# Fitting a nanobody to an FeS cluster biogenesis domain

A protein surface made mostly of loops poses an awkward chemical problem. Exposed backbone and charged side chains must give up water when a partner arrives, while neighboring nonpolar groups need a close fit. The site considered here, on an FeS cluster biogenesis domain-containing protein from Bacillota, combined these demands. It offered two acidic residues on a strand, a loop bearing adjacent cysteines and an asparagine, exposed tyrosines, and a pair of lysines.

The target sequence, possibly one domain of a larger protein: MVVPQVDLQVNLSEQALEYIKEHGGILTLDEAPQTGCCTNIVFIGAHSGKPEEEGYFGVKEQDEILIYYDPYVIKKDKHYEVVLEGILKWQTLRVY

The starting binder, a 124-residue nanobody: QVQLVESGGGLVQPGGSLRLSCAASGFTDEIIRMAWFRQAPGKEREGVSWLRTYSGRTTYVDSVKDRFTISRHNANNTVYLQMNMLKPEDTAIYYCAALVLTDSYTYGDEFDYWGQGTQVTVSS

Predicted starting complex, target first:
């Protein structure tokens, strides 16, 4: 199986970067669960930690963290921004 | 040359089971998603299930969850839809669809390739 050649272009907000560093220094960019059934429109989600299945993920070291990304859903010419939203124990990472 | 061919449709009683097959042939690009859609008379075509071939991840429309199972045999490029506990509302023409990896433009609403469909009728 040939993994797609996608050059990930991503910017992390300071708050997102600090959150990721405090939670193991690993970020995963994957298909968001809100992508709904049976359409080709795919939204990208973010979470701290490794993906459940790593075998097809790309890996990039950036900003002193490791970023795992799904090359089958990342668009090659899109710049992504990862931000931290929410407060205290209800914080979540979002991708734009 | 590129083809998706559905088979396995038929007439079945409520509560019964059918297994649909979709044979893919002639593809030179990597297939990254396979899906089943269905269209009942007088209704718009709706998605039923899809499979991400590279991860094995599956998704189902709520009305078929726990009754239908999508699967793939890598060796023969065939995707299946196991349909259990069939209901009259499952009556439709079922279509197989495929998305291939060519560039980032594959994120549109439409699958690249479609079969001609196979009829499933659930009736007493």
């Amino acid at each position: 199986m040939v993994v797609p050649q996608v050059d990930l272009q991503v910017n992390l907000s300071e708050q997102a970067l600090e959150y990721i560093k405090e939670h193991g220094g690993i970020l995963t960019l994957d298909e968001a669960p809100q992508t709904g059934c049976c359409t080709n429109i795919v939204f990208i989600g973010a979470h701290s930690g490794k993906p459940e299945e790593e075998g097809y993920f790309g890996v990039k070291e950036q900003d002193e963290i490791l970023i795992y990304y799904d090359p089958y859903v990342i668009k090659k010419d899109k710049h992504y921004e990862v931000v931290l939203e929410g407060i205290l124990k209800w914080q979540t990472l979002r991708v734009y | 040359q590129v083809q998706l061919v559905e088979s396995g449709g038929g007439l079945v009683q409520p509560g019964g089971s059918l297994r649909l097959s979709c044979a893919a042939s002639g593809f030179t690009d990597e297939i990254i998603r396979m899906a089943w859609f269905r269209q009942a008379p007088g209704k718009e075509r709706e998605g039923v299930s899809w499979l991400r071939t590279y991860s094995g991840r599956t998704t189902y429309v709520d009305s078929v969850k726990d009754r239908f199972t999508i699967s793939r045999h890598n060796a023969n490029n065939t995707v299946y839809l196991q349909m259990n506990m069939l209901k009259p509302e499952d009556t439709a023409i079922y279509y197989c669809a495929a998305l291939v990896l060519t560039d980032s433009y594959t994120y549109g609403d439409e699958f690249d390739y479609w079969g001609q469909g196979t009829q499933v009728t659930v009736s007493s």

All structures and outcomes below came from computational prediction, and none was measured in a laboratory. Residues are numbered sequentially along each chain, without an antibody numbering scheme. Each round altered the best design so far, called the reference, and was judged against it. The nanobody's three recognition loops are CDR1, CDR2 and CDR3.

## Round 1: S55H

The CDR2 substitution S55H lowered the predicted affinity. The binder's S55 had rested against target Y56, whereas the histidine variant could not be placed on the target with confidence. An imidazole ring needs much more room than a serine hydroxyl, so crowding beside the tyrosine was a plausible cause. The starting design remained the reference.

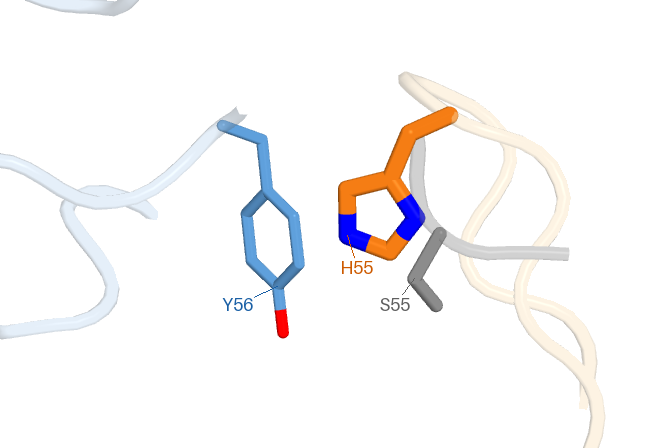
S55H beside target Y56, with the old side chain in gray, the new one in orange and target residues in blue. These views use one predicted model apiece and draw its polar contacts as dashes; a bond that most other predictions lack is treated as absent in the text.

## Round 2: L101V

With L101V in CDR3, predicted affinity was lower, and the substitution was dropped. The binder's leucine had packed against target P4 and Y72, a nonpolar surface formed by two rings. No reliable binding arrangement emerged with valine. It is also hydrophobic, but it is shorter and branches closer to the backbone, so it may have lacked the necessary reach.

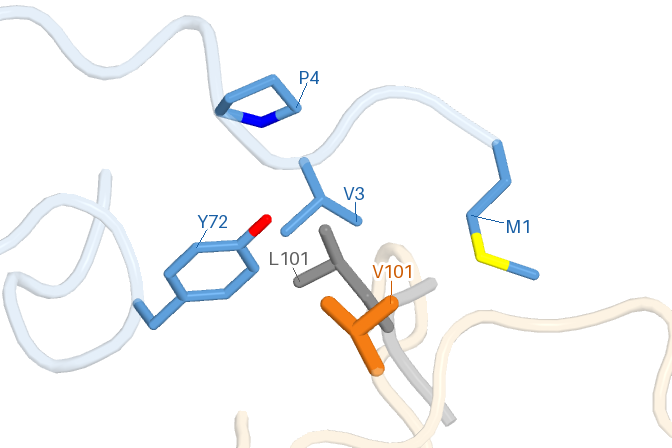
L101V with target M1, V3, P4 and Y72.

## Round 3: R52Y, S55E, T59K and L99V

Combining R52Y, S55E and T59K in CDR2 with L99V in CDR3 gave a lower predicted affinity. In the reference, binder R52 formed a salt bridge with target E31, while binder S55, T59 and L99 lay against target Y56, C37 and N40, respectively.

The variant's position on the target was uncertain. It had lost a charge pair, gained charges at two small packing positions and shortened a leucine. Any of these could have mattered, and none was kept.

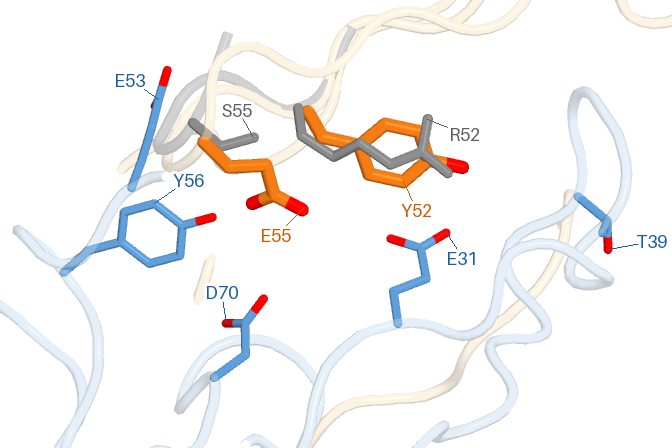
R52Y and S55E, with the variant laid onto the earlier design's pose, near target E31, Y56 and D70.

## Round 4: W50L

Predicted affinity was much higher after the CDR2 substitution W50L. Both tryptophan and leucine packed against target C38, so the residue's partner did not change. Elsewhere, binder R57 gained a salt bridge with target D70, and binder Y107 lost its packing on target V73.

A cysteine presents a small, fairly nonpolar surface that leucine can cover without the bulk of an indole. The smaller side chain may have let the surrounding loops settle more favorably. This variant became the reference.

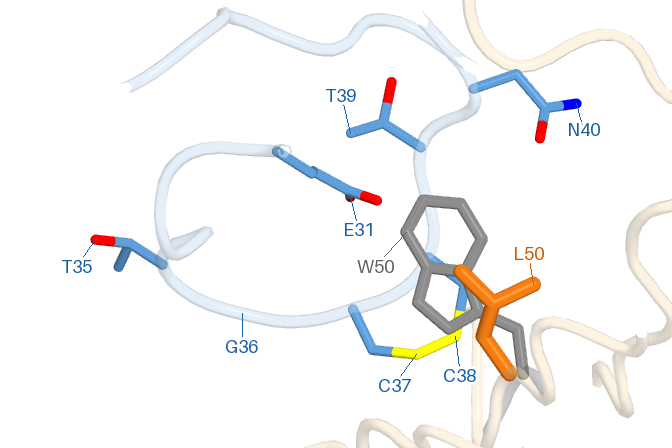
W50L beside the target segment from T35 to N40, including C38.

## Round 5: Y54R

Y54R, also in CDR2, left the predicted affinity far lower. The binder's tyrosine had packed against target Y56 and Y72, but the arginine variant yielded no dependable model of the complex. Although the target had acidic groups nearby, a flexible cation was apparently a poor replacement for a rigid ring among other aromatic rings. Y54 stayed.

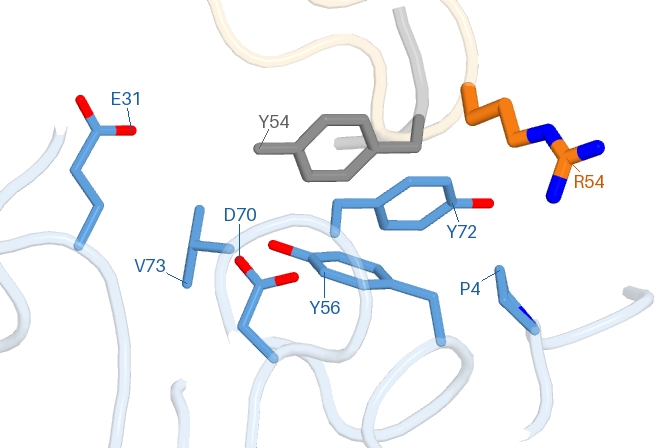
Y54R with target residues including Y56, D70 and Y72.

## Round 6: F111S

The CDR3 substitution F111S caused a large fall in predicted affinity. Binder F111 had lain against target N40, and with serine the binding mode became uncertain. Asparagine is polar, but its flat amide can pack against a ring. Serine probably left that surface uncovered, and it may also have given CDR3 less internal support. The reference was unchanged.

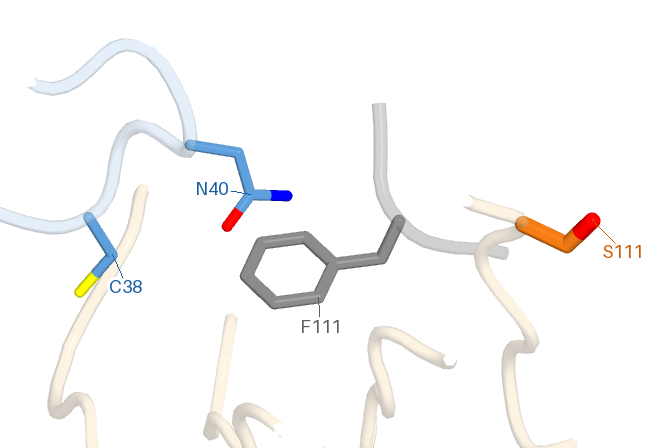
F111S, with the variant laid onto the earlier design's pose, beside target C38 and N40.

## Round 7: L101F

Predicted affinity was essentially unchanged by L101F. In this reference, the CDR3 leucine packed only on target P4, while phenylalanine reached both P4 and Y72. The added contact brought no clear benefit, so leucine was retained. Together with the valine result, this suggested that position 101 needed enough nonpolar reach but gained little from further bulk.

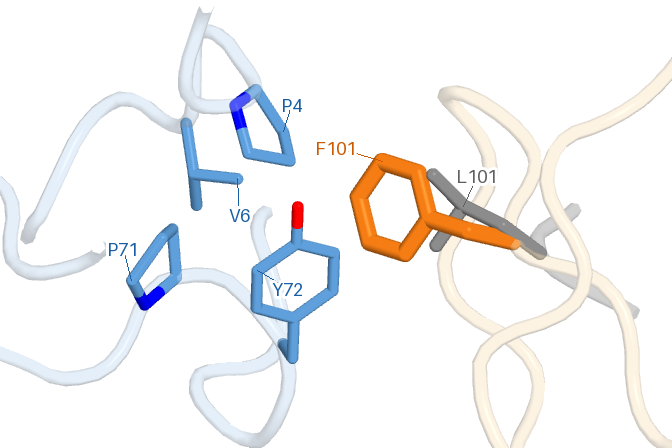
L101F with target P4, V6, P71 and Y72.

## Round 8: L50I

Exchanging the CDR2 leucine for its isomer, L50I, gave a lower predicted affinity. Isoleucine still touched target C38, but binder T59 no longer packed on target C37.

Tryptophan, leucine and isoleucine had now all contacted C38, with different outcomes. Shape therefore seemed to matter as well as size, and isoleucine's branch near the backbone may have disturbed the fit around the cysteine pair. L50 was kept.

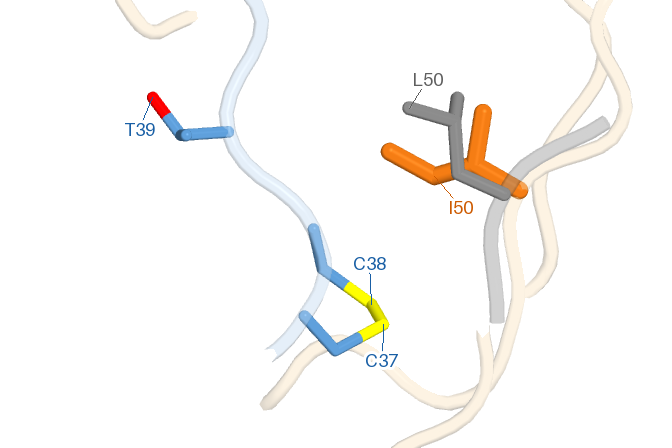
L50I with target C37, C38 and T39.

## Round 9: D103Y, Y107N, G108S and F111G

The CDR3 substitutions D103Y, Y107N, G108S and F111G together made the predicted affinity much lower. Binder Y107 had packed on target K75, and binder F111 on target N40. Binder D103 had only grazed target K76, as had binder G108 at target N40 and I41.

The variant could not be positioned reliably and was discarded. Losing the ring at position 111 echoed round 6, although the other substitutions could also have contributed.

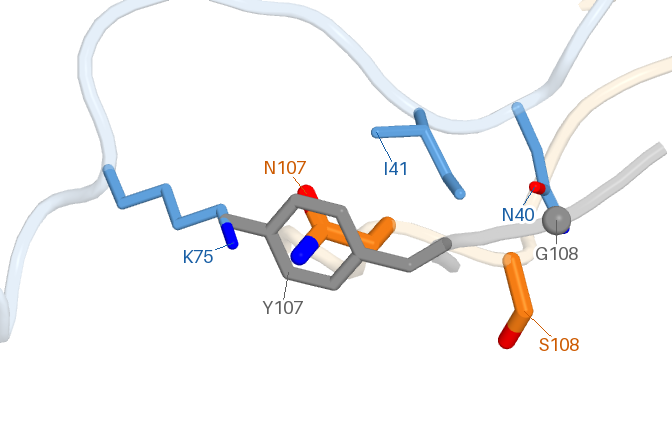
Y107N and G108S with target N40, I41 and K75.

## Round 10: I31P

With I31P in CDR1, predicted affinity was higher. Neither residue made a persistent contact with the target. Elsewhere, binder Y105 gained packing on target Q5, while binder E30 lost its hydrogen bond to target Y72.

These contacts did not clearly explain the gain. Proline restricts the backbone and might have acted through the shape of CDR1. The variant became the reference.

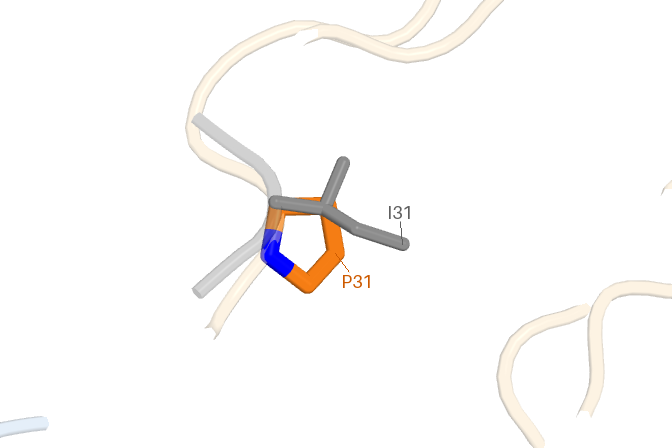
I31P, with no target residue close enough to be drawn.

## Round 11: P31I, R52Q, Y105R and T106D

Predicted affinity rose when P31I in CDR1 and R52Q in CDR2 were combined with Y105R and T106D in CDR3. The restored isoleucine still had no lasting target contact. Binder Q52 made a hydrogen bond to target E31 in place of the arginine's salt bridge.

The contacts changed more extensively in CDR3. Binder Y105 had packed on target P4 and Q5. R105 instead hydrogen-bonded to the backbone of target Q5 and P71 and packed along Y72, V73 and I74. Arginine suits such a surface because its hydrocarbon stem can pack while its tip donates hydrogen bonds to carbonyl oxygens. Binder T106 had scarcely reached target K76, whereas D106 packed against target K75 and formed a salt bridge with it.

Elsewhere, binder E30 recovered its hydrogen bond to target Y72, binder R33 gained packing on target N40, and binder Y54 gained a hydrogen bond to target D70. Binder R57 lost its salt bridge with D70, and binder Y107 ceased to pack on K75. All four substitutions entered the new reference, and none could be credited individually.

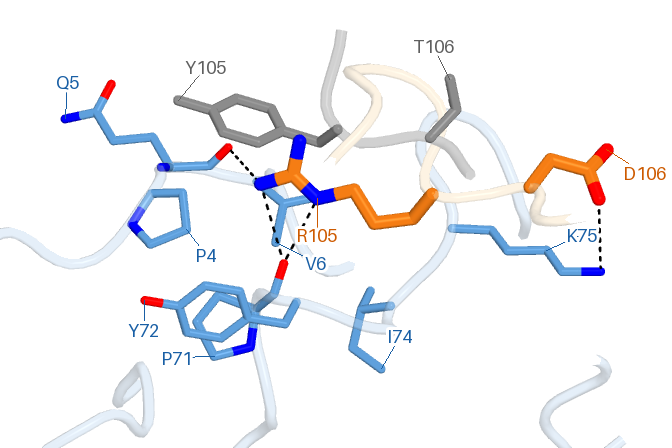
Y105R and T106D, with the old binder laid onto the new pose, near target Q5, P71, Y72, I74 and K75.

## Round 12: S104T

S104T in CDR3 left the predicted affinity about where it was. Both residues formed a backbone-to-backbone hydrogen bond with target K76. That bond did not involve the side chain, which probably explained why an extra methyl group mattered so little. Serine was retained.

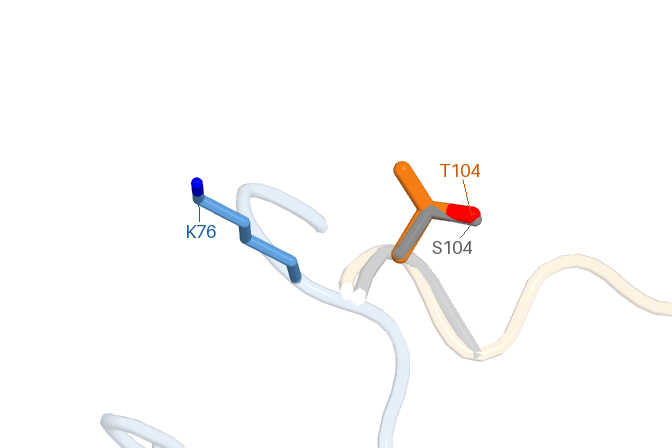
S104T beside target K76.

## Round 13: Y54R

On the newer reference, Y54R again gave a far lower predicted affinity. The CDR2 tyrosine now packed on target Y56, D70 and Y72 and hydrogen-bonded to D70. Arginine could in principle have paired with that aspartate, yet no trustworthy arrangement was found. The same result in two backgrounds supported a need for the ring at this position, and Y54 remained.

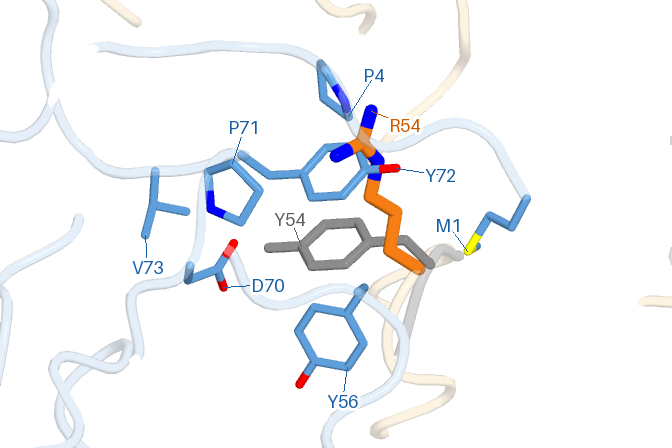
Y54R, with the variant laid onto the earlier design's pose, near target Y56, D70 and Y72.

## Round 14: L99R

The CDR3 substitution L99R lowered the predicted affinity. Like leucine, arginine packed on target N40, and it added a hydrogen bond to that residue. However, binder R33 lost its own packing on N40. The two arginines may have competed for space or repelled each other, outweighing the new bond. Leucine stayed.

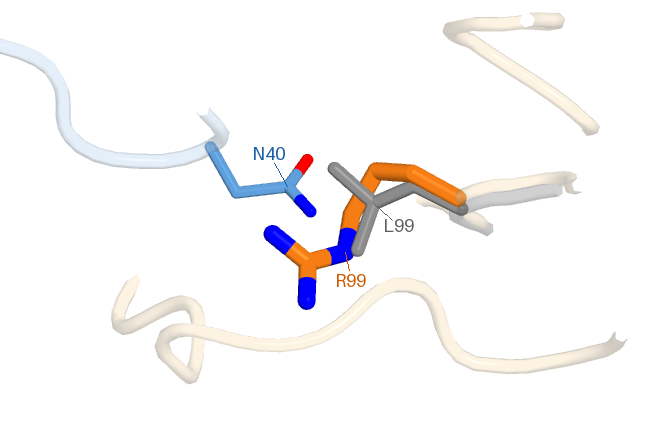
L99R beside target N40.

## Round 15: R33Q

Predicted affinity was far lower with R33Q in CDR1. Binder R33 had formed a salt bridge with target E31, hydrogen-bonded to the backbone of target T39, and both packed on and hydrogen-bonded to target N40. Glutamine merely brushed T39 and N40.

Binder R57 gained a salt bridge with target E31 but lost its hydrogen bond to target Y56. Binder Y54 lost its packing and hydrogen bond with target D70, while binder Y107 gained packing on target I41. The shorter, neutral glutamine apparently could not link the acidic strand to the cysteine-bearing loop as arginine had. R33 was kept.

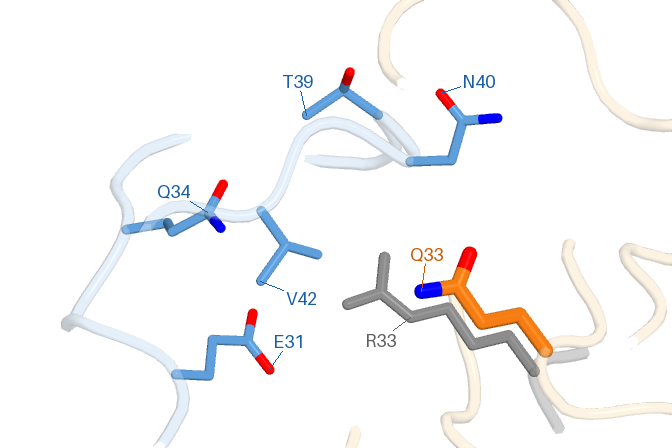
R33Q with target E31, Q34, T39, N40 and V42.

## Round 16: R57M, L99G, D103Y and G108F

R57M in CDR2, together with L99G, D103Y and G108F in CDR3, produced a much lower predicted affinity. Binder R57 had made a salt bridge with target D30 and a hydrogen bond to target Y56. Binder D103 had packed and formed a salt bridge with target K76, binder L99 had packed on target N40, and binder G108 had lightly touched target N40 and I41.

The variant had no well-defined placement and was not adopted. Lost charge pairing, lost packing and added bulk were all possible causes, but they could not be separated.

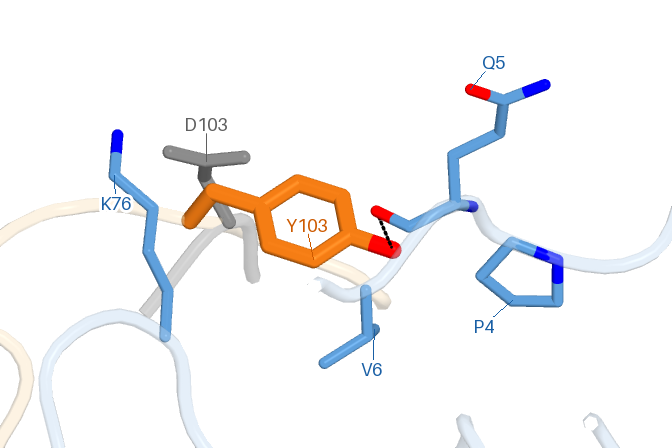
D103Y with target P4, Q5, V6 and K76.

## The final design

The best design was the reference established in round 11: QVQLVESGGGLVQPGGSLRLSCAASGFTDEIIRMAWFRQAPGKEREGVSLLQTYSGRTTYVDSVKDRFTISRHNANNTVYLQMNMLKPEDTAIYYCAALVLTDSRDYGDEFDYWGQGTQVTVSS

It differed from the start by W50L, R52Q, Y105R and T106D, since I31P had been reversed. Its predicted affinity was far higher than the starting design's, and its interface was modelled with confidence.

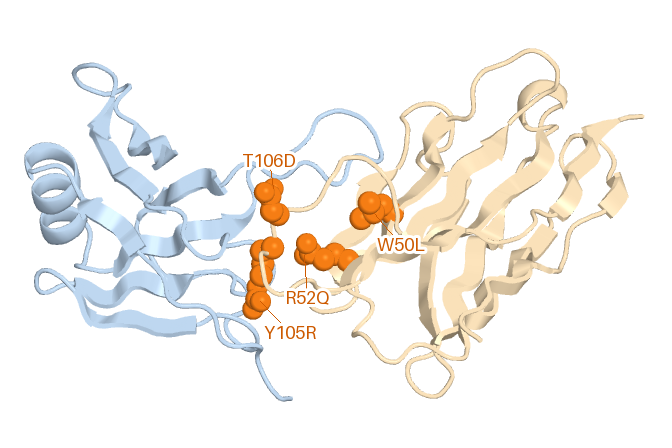
The whole final complex, with the target in pale blue, the binder in pale orange and side chains that differ from the start as orange spheres.

## What the target asks of a binder

The predictions favored an arginine at binder position 33 to link target E31, T39 and N40, and a tyrosine at 54 against target Y56, D70 and Y72. Leucine was the best residue tried at binder position 50, where it shared target C38 with framework F37 while binder T59 covered target C37. Binder L99 and F111 supplied nonpolar packing on target N40. Leucine or phenylalanine served at binder position 101 beside target P4, and a small serine was preferred at 55.

The favored design also matched the site's polar groups, with binder R57 at target D30, Q52 at target E31, D103 and D106 at the target's lysines, and R105 along exposed target backbone. These positions were varied only in combination, so their individual importance was less certain.

The predictions argued against tryptophan or isoleucine at binder position 50, histidine at 55, arginine at 54 or 99, and shorter side chains at 33, 101 or 111. They gave little reason to add a contact for its own sake, and favored side chains that fitted the target while leaving their neighbors' interactions intact.